# Reading a minibinder interface on a Bacillaceae acetyltransferase

The target is an acetyltransferase from Bacillaceae.

Target sequence: MQVTQVTNKLQWEKVCQIRKEVFVEEQEVPLSDEFDKHDQDPNTKHILIEIDNQPAATGRIRIVDGKGKLERICVSLSFRKKGLGKLIVKNLEAIARDKNALAVFLHGQTHAEGFYQSLNYQTVSDVFIEDGIPHIVMEKNLE

Starting minibinder: SIAFLLSMIDEYLAWLREQGEDELAERLERKVRRALEQGDEEMLWDAYFEAQQAVAERNGASGSSRSSSRRDSDYQ

Co-folded model of the target and the binder:
């Protein structure tokens, strides 16, 4: 198993494969909406997990108003139920710490609330609709 | 892979044509053809990133509102 920060085009292609599989194909997000301007922003860092050189999981982080915003966390269908989601979140939190952020947050779909609660995230907002799906803001202090 | 890049570019160019960006889509399509004729994978990557950026710029307001994870397939 390899856990890396994305630094080259081959790794980026693998990130794209996972996000296309999960968000575009499974969740039916239009391709035109899935990849955005933040993906190539130097402030954005991407984590890639590979198993036997196969793209397995990814997530990204940006610093927004001094906090780390976790985004686009997904696990390929073939690699689910192996703890990779937790591993992605832990690696993104480490990046936030390296950037001196004292907290991380995310806009999570409501069905994922229990998962993030198990990682010591707390819901800090009411439910809101984003892209037609119910979401909540969840936050974790890194100290 | 070349096949993956071509698939992504084709979808982006189709979308750009739907937005009335026919001249941009045609220019990028010619760049893709040159890249394939010359075996120039770097030129193909350049076309991919240019297409993706053009789409992202035109979707900026609604695409920016999706900055959160829309679906977390984070089951263990």
């Amino acid at each position: 198993m390899q856990v890396t920060q994305v630094t080259n085009k081959l790794q980026w292609e693998k990130v794209c494969q996972i996000r296309k599989e999960v968000f575009v194909e499974e969740q039916e997000v239009p391709l035109s909406d899935e990849f955005d301007k933040h993906d190539q922003d130097p402030n954005t860092k991407h984590i890639l997990i590979e198993i036997d050189n196969q793209p397995a999981a990814t997530g990204r982080i940006r610093i927004v108003d001094g906090k780390g915003k976790l985004e686009r966390i997904c696990v390929s269908l073939s690699f689910r139920k192996k703890g990779l989601g937790k591993l992605i979140v832990k690696n993104l939190e480490a990046i936030a710490r390296d950037k001196n952020a004292l907290a991380v947050f995310l806009h999570g779909q409501t069905h994922a609330e229990g998962f993030y609660q198990s990682l010591n995230y707390q819901t800090v907002s009411d439910v809101f609709i984003e892209d037609g799906i119910p979401h909540i803001v969840m936050e974790k202090n890194l100290e | 892979s070349i096949a993956f890049l071509l698939s992504m570019i084709d979808e982006y160019l189709a979308w750009l044509r739907e937005q009335g960006e026919d001249e941009l889509a045609e220019r990028l399509e010619r760049k893709v053809r040159r890249a394939l004729e010359q075996g120039d994978e770097e030129m193909l990557w350049d076309a991919y990133f240019e297409a993706q950026q053009a789409v992202a710029e035109r979707n900026g307001a609604s695409g920016s509102s999706r900055s959160s994870s829309r679906r977390d397939s984070d089951y263990q």

Every structure and binding effect described here is computed, and none is measured.

## 1. What does Asp72 to Ser do?

The starting design is the first parent sequence, the best so far against which a variant is compared. Its Asp72, in the C-terminal tail, hydrogen-bonds to target Tyr116.

Result: Predicted binding is essentially unchanged, so the parent stays. Serine only grazes target Gln109 and Tyr116, suggesting that the hydrogen bond contributes little.

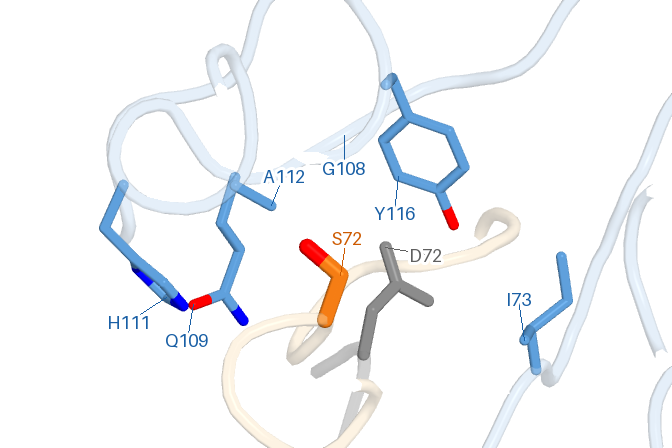
Asp72 to Ser near target Gln109 and Tyr116, with the old side chain gray, the new one orange and target residues blue. Throughout, dashed lines are the polar contacts of just the one model drawn; the text goes by what most predictions agree on, which may be fewer bonds.

## 2. How do Ser7 to Arg and Arg71 to Ile fare?

Binder Ser7, in helix 1, brushes target Lys20. In the tail, Arg71 forms a salt bridge with target Glu26 and contacts Gln27.

Result: The pair leaves predicted binding about level and is not kept. Arg7 puts a positive charge near Lys20, while Ile71 rests against target Ile73 and Tyr116. New hydrophobic contact may offset the poorer electrostatics.

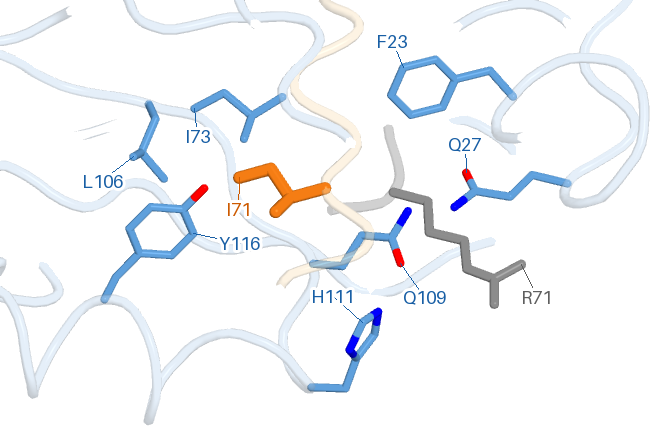
Arg71 to Ile, with target Gln27, Ile73 and Tyr116.

## 3. What happens with Ser1 to Arg?

The binder's first residue hydrogen-bonds to target Glu13 through both backbone and side chain.

Result: This mutation is predicted to weaken binding sharply. Arginine gains a salt bridge with Glu13 and touches target Leu10, but both hydrogen bonds go, as do two distant tail contacts. Serine's close-range bonding may suit this spot better than a long, flexible charge.

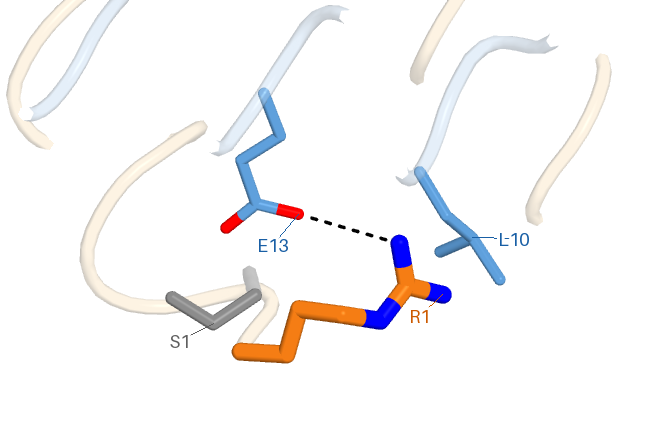
Ser1 to Arg, with target Leu10 and Glu13.

## 4. What about Val55 to Ala with Ser65 to Gly?

Binder Val55, in helix 3, leans on target Ser32. Ser65, in the tail, only skims target Glu130.

Result: The variant is predicted to weaken binding. Alanine has no stable target contact, and glycine remains peripheral. Lost packing or a floppier tail could be responsible.

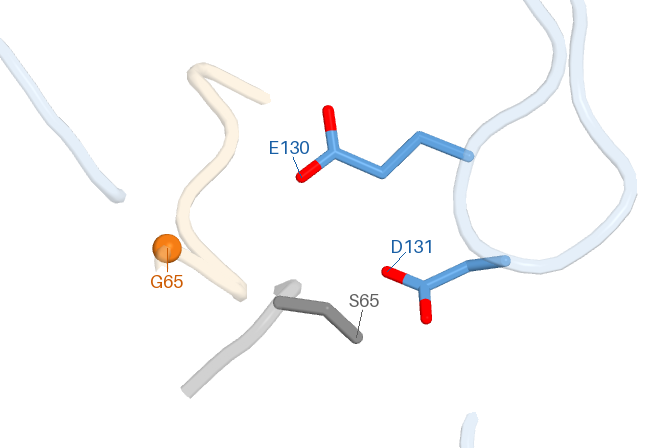
Ser65 to Gly, with target Glu130 and Asp131.

## 5. What comes of Gln52 to Phe and Arg66 to Trp?

Binder Gln52, in helix 3, touches target Phe35 and hydrogen-bonds to its backbone. In the tail, Arg66 contacts target Asp33 and Arg72 and forms a salt bridge with Asp131.

Result: Predicted binding hardly moves, and the parent stands. Phe52 spreads across target Phe35, Asp36 and Gln40. Trp66 adds target Val29 and Pro30 and trades the salt bridge for a hydrogen bond. Polar links and neighboring contacts are lost, perhaps cancelling the gains.

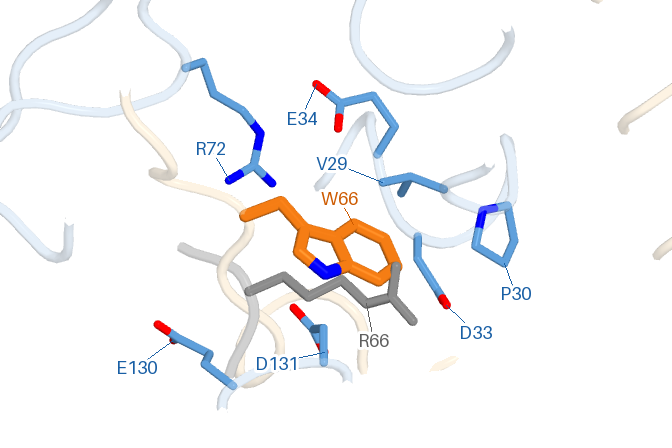
Arg66 to Trp, with target Val29, Pro30, Asp33 and Asp131.

## 6. What does Phe4 to Tyr change?

Binder Phe4, in helix 1, lies against Glu13, Cys16 and Gln17 on a target helix.

Result: The added hydroxyl is predicted to weaken binding greatly. The complex can no longer be modelled with confidence, so new contacts are unknown. The site may lack room or a partner for a polar ring tip.

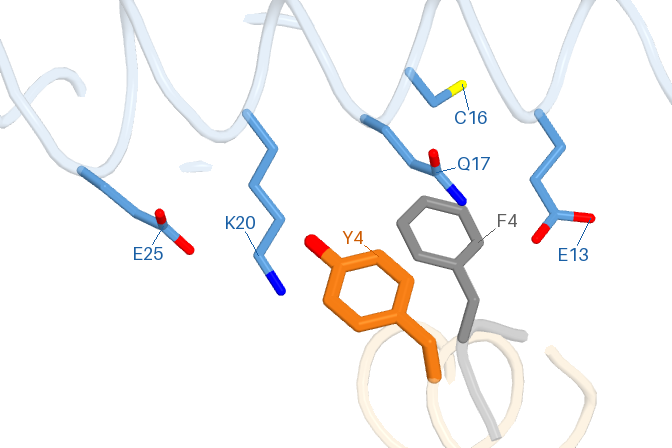
Phe4 to Tyr, laid onto the parent's pose beside target Glu13, Cys16 and Gln17.

## 7. How do Asp74 to Tyr and Tyr75 to Leu fare?

In the binder's tail, Asp74 sits against target Phe115, and Tyr75 hydrogen-bonds to target His111.

Result: Together they are predicted to strengthen binding, making this the new parent sequence. Tyr74 meets target Val22 and Arg80, while Leu75 nestles among target Ile73, Phe115 and Tyr116. Leucine plausibly suits that hydrophobic patch better than a charged aspartate beside Phe115, though the credit cannot be divided.

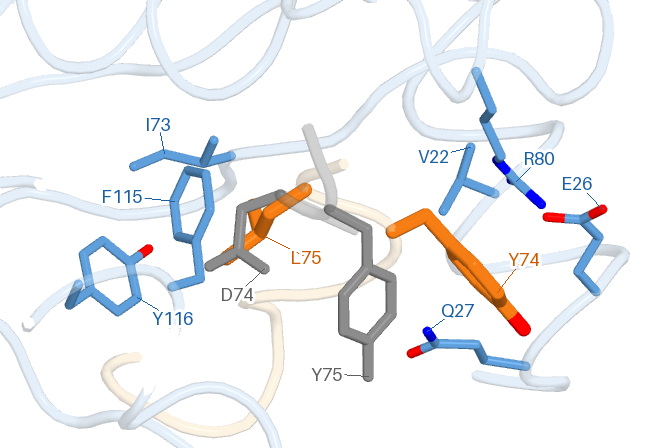
Asp74 to Tyr and Tyr75 to Leu, with the old binder laid onto the new pose near target Val22, Ile73, Arg80, Phe115 and Tyr116.

## 8. What follows from Trp15 to Phe and Asn59 to Asp?

Binder Trp15 in helix 1 and Asn59 in helix 3 both hydrogen-bond to target Ser32. Asn59 also bonds to target Asp33.

Result: A large weakening of binding is predicted. Phe15 still touches Ser32 but cannot donate a hydrogen bond, and Asp59 loses stable contact. Both mutations remove donors, and Asp33 may also repel the new negative charge.

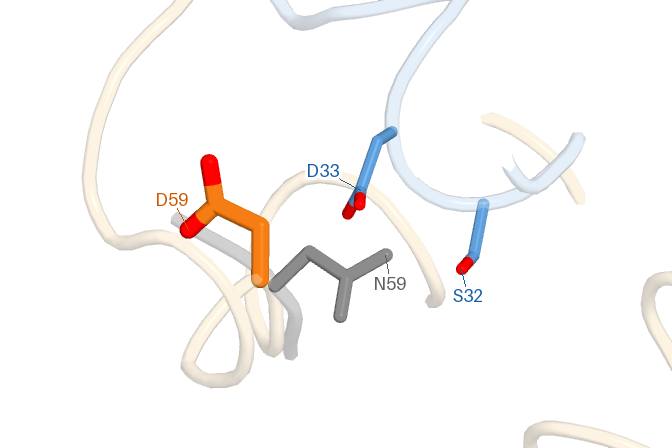
Asn59 to Asp, with target Ser32 and Asp33.

## 9. What about Ser69 to Thr with Asp72 to Ala?

In the current parent's tail, Ser69 has no lasting target contact, and Asp72 merely brushes target His111.

Result: Binding is predicted to stay much the same, and neither mutation is kept. Thr69 remains unengaged and Ala72 still grazes His111, so these side chains probably matter little.

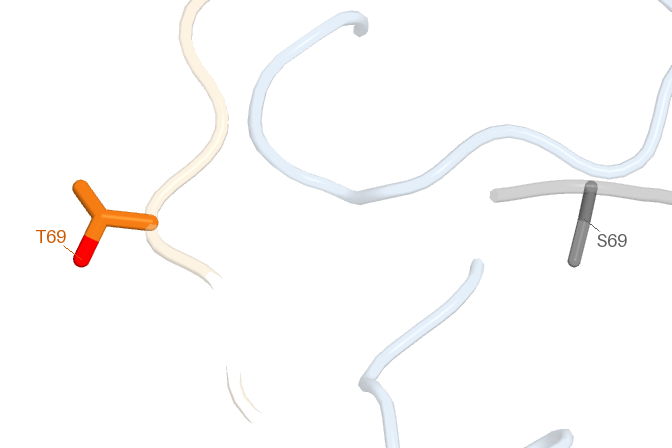
Ser69 to Thr, with the old binder laid onto the new pose and no target residue close enough to draw.

## 10. What do Arg70 to Lys and Arg71 to Phe do?

These binder tail arginines now only skim target Gln27 and Val29, respectively.

Result: There is no clear predicted change, so the parent remains. Lys70 settles against Gln27 and Phe71 against target His111. Other tail contacts shift too, suggesting a pliable segment with several comparable arrangements.

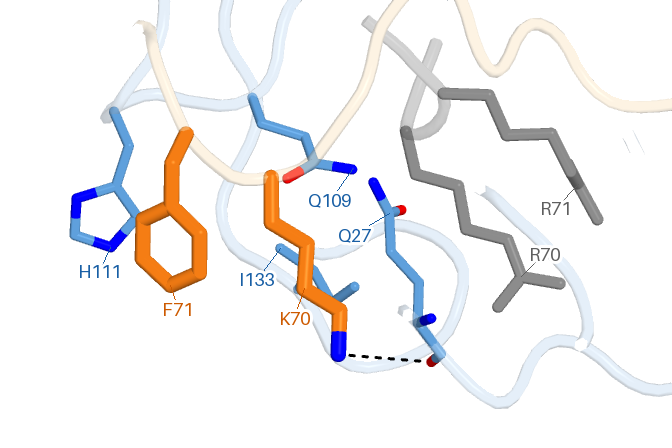
Arg70 to Lys and Arg71 to Phe, with the old binder laid onto the new pose near target Gln27 and His111.

## 11. What happens with Tyr74 to Arg and Leu75 to Ile?

Binder Tyr74 rests on target Val22 and Arg80, and Leu75 on target Ile73, Phe115 and Tyr116.

Result: This pair is predicted to weaken binding. Both replacements keep those partners, and Arg74 adds a backbone hydrogen bond to target Val75. However, it also brings positive charge close to Arg80. Repulsion is a plausible cause, although isoleucine's different shape may contribute.

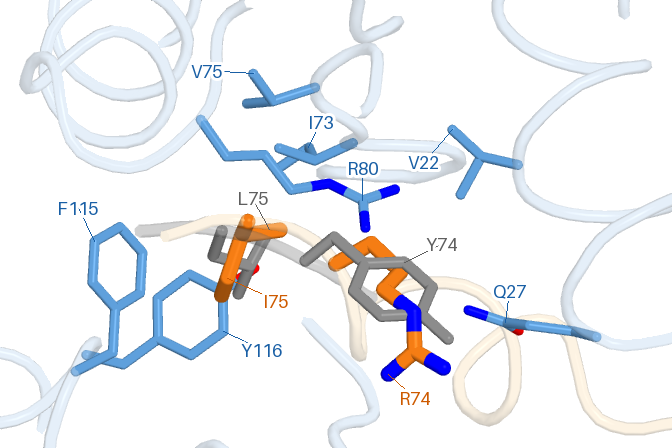
Tyr74 to Arg and Leu75 to Ile, with target Val22, Ile73, Arg80, Phe115 and Tyr116.

## 12. How do Trp45 to Asp and Gln76 to Trp fare?

Binder Trp45, in helix 3, covers target Lys9, Trp12 and Glu13. The terminal Gln76 makes a backbone hydrogen bond with target Lys81.

Result: The mutations are predicted to weaken binding. Trp76 swaps its bond for contact with target Ala112 and Phe115. Asp45 gives up the ring's packing and sits near the like-charged Glu13, a likely penalty. Target Lys9 also switches its salt bridge from binder Glu42 to Asp46.

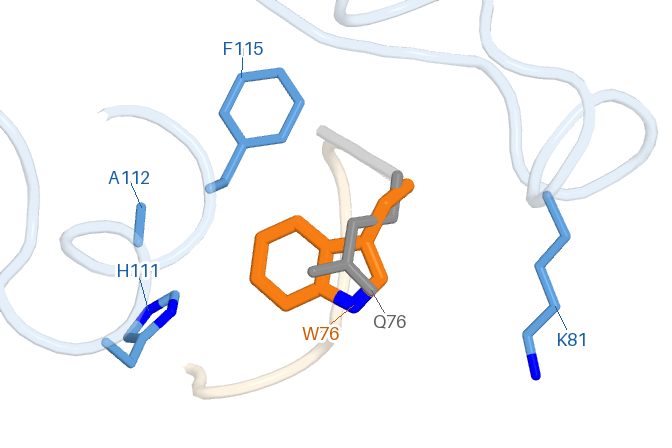
Gln76 to Trp, with target Lys81, Ala112 and Phe115.

## 13. What does Glu42 to Trp do?

Binder Glu42, in helix 3, forms a salt bridge with target Lys9.

Result: This single change is predicted to weaken binding substantially. Tryptophan still touches Lys9 but offers no negative charge, suggesting that bulk cannot replace the ion pair.

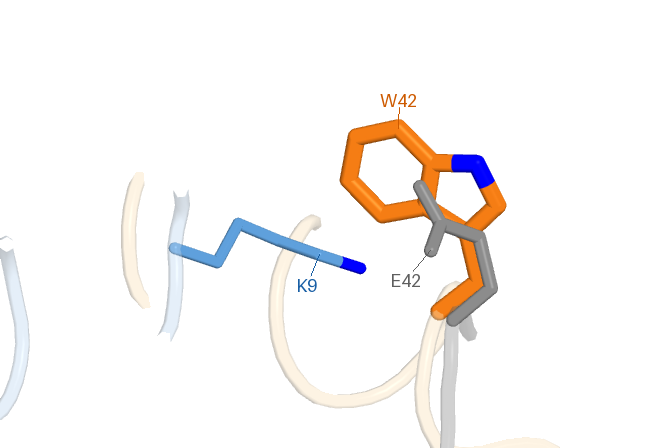
Glu42 to Trp, with target Lys9.

## 14. What comes of Phe49 to His and Val55 to Thr?

In the binder's helix 3, Phe49 contacts target Lys9, Trp12 and Gln40, while Val55 touches target Ser32.

Result: The pair is predicted to weaken binding severely. Thr55 retains its contact. His49 hydrogen-bonds to Gln40 but leaves Lys9 and Trp12. Losing hydrophobic contact with Trp12 is a likely cause, though neither mutation is tested alone.

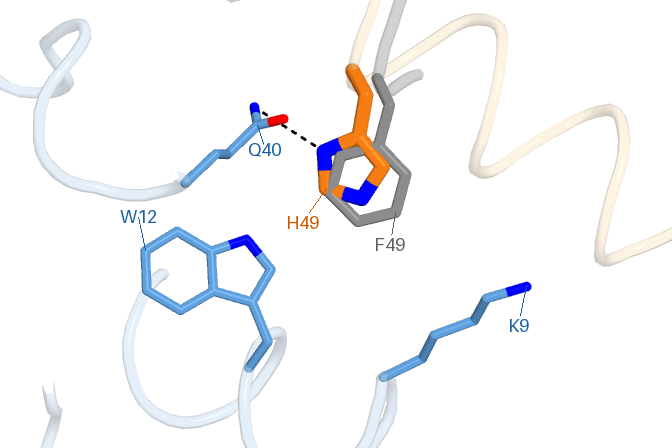
Phe49 to His, with target Lys9, Trp12 and Gln40.

## 15. What about Leu5 to Arg with Ala56 to Val?

Binder Leu5, in helix 1, makes no consistent target contact. Ala56, in helix 3, touches target Asp36.

Result: The variant is predicted to strengthen binding and becomes the parent sequence. Arg5 forms a salt bridge with target Glu13, and Val56 extends to target Lys37 as well as Asp36. Either could help. Unlike Ser1 to Arg, this route to Glu13 replaces a residue that was not engaging the target.

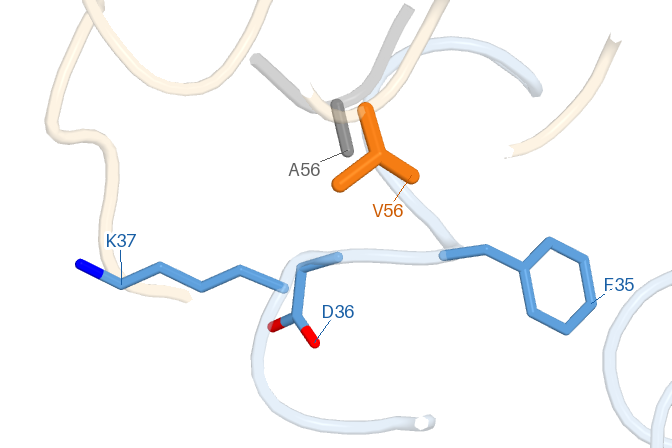
Ala56 to Val, with target Phe35, Asp36 and Lys37.

## 16. What follows from Val55 to Ala and Leu75 to Pro?

Binder Val55 touches target Ser32. Leu75 contacts target Ile73, Phe115 and Tyr116, and its backbone bonds to Gly85.

Result: Predicted binding holds about steady, and the parent is retained. Ala55 just grazes Ser32, while Pro75 keeps only Phe115 and the Gly85 bond. New contacts from binder residues 66 to 68 may compensate. Val55 to Ala therefore need not be costly in every setting.

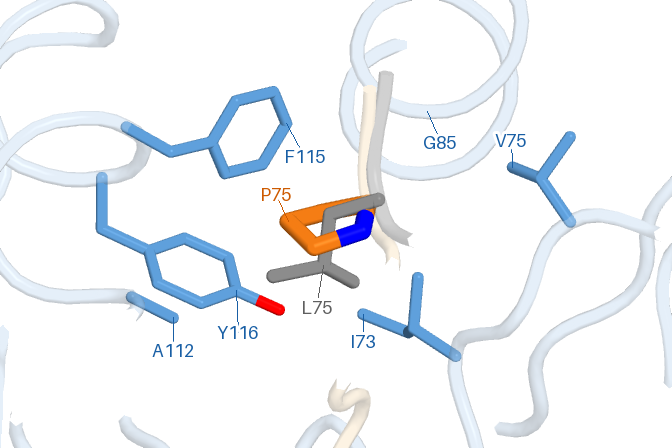
Leu75 to Pro, with target Ile73, Gly85, Phe115 and Tyr116.

## 17. What does Trp45 to Tyr change?

Binder Trp45 now lies across target Lys9, Leu10 and Glu13.

Result: Tyrosine is predicted to strengthen binding, and this variant takes over as parent. It stays against Lys9 and hydrogen-bonds to that residue's backbone, while binder Asp46 gains a salt bridge to its side chain. These polar links appear to outweigh the smaller contact surface.

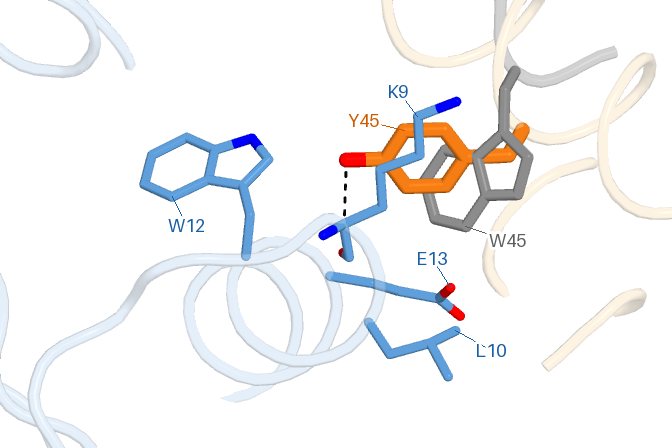
Trp45 to Tyr, with target Lys9, Leu10, Trp12 and Glu13.

## 18. How do Tyr45 to Ile and Asp72 to Lys fare?

Binder Tyr45 touches target Lys9 and bonds to its backbone. Asp72 lies loosely near target His107 to Gln109, Ala112 and Tyr116.

Result: These mutations are predicted to weaken binding greatly. Ile45 touches Lys9 without a hydrogen bond, and binder Glu42 loses its salt bridge. Lys72 contacts target Gln27 and His111. Position 72 tolerated earlier changes, which points toward position 45, although the charge reversal may also matter.

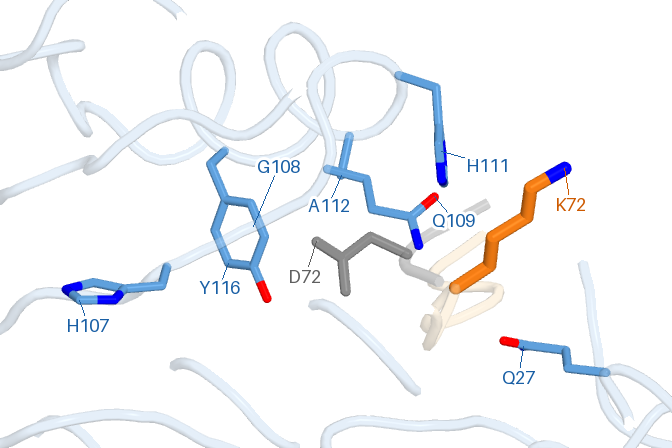
Asp72 to Lys, with target Gln27, Gln109 and His111.

## What does this target want from a binder?

The best design is variant 17, which carries Leu5 to Arg, Trp45 to Tyr, Ala56 to Val, Asp74 to Tyr and Tyr75 to Leu. It is predicted to bind far more strongly than the starting design, with a confidently modelled interface.

Final sequence: SIAFRLSMIDEYLAWLREQGEDELAERLERKVRRALEQGDEEMLYDAYFEAQQAVVERNGASGSSRSSSRRDSYLQ

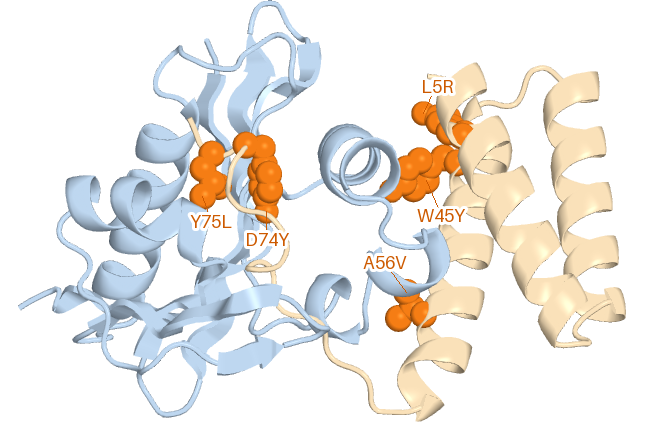
The final complex, with the target pale blue, the binder pale orange and side chains that differ from the start as orange spheres.

In binder helix 1, the predictions favor a small hydrogen-bonding Ser1 at target Glu13 and a nonpolar Phe4 against Cys16 and Gln17. Positively charged Arg5 pairs with Glu13, and acidic Glu11 with target Lys20. Binder Met8 and Tyr12 cover target Leu31, though neither was varied.

In helix 3, they favor acidic Glu42 and Asp46 around target Lys9, with Tyr45 bonding to its backbone. Hydrophobic Phe49 meets target Trp12, and Val56 spans target Phe35 to Lys37. Binder Asn59, together with Trp15 from helix 1, supplies hydrogen-bond donors for target Ser32 and Asp33.

In the tail, they favor aromatic Tyr74 near target Val22 and hydrophobic Leu75 against target Ile73, Phe115 and Tyr116. Binder positions 66 and 69 to 72 appear more forgiving.

The clearest changes to avoid are arginine at binder position 1, tyrosine at 4 and tryptophan at 42. Paired mutations also argue, less directly, against removing the donors at 15 and 59, making 49 polar, or placing like charges beside target Glu13, Asp33 or Arg80.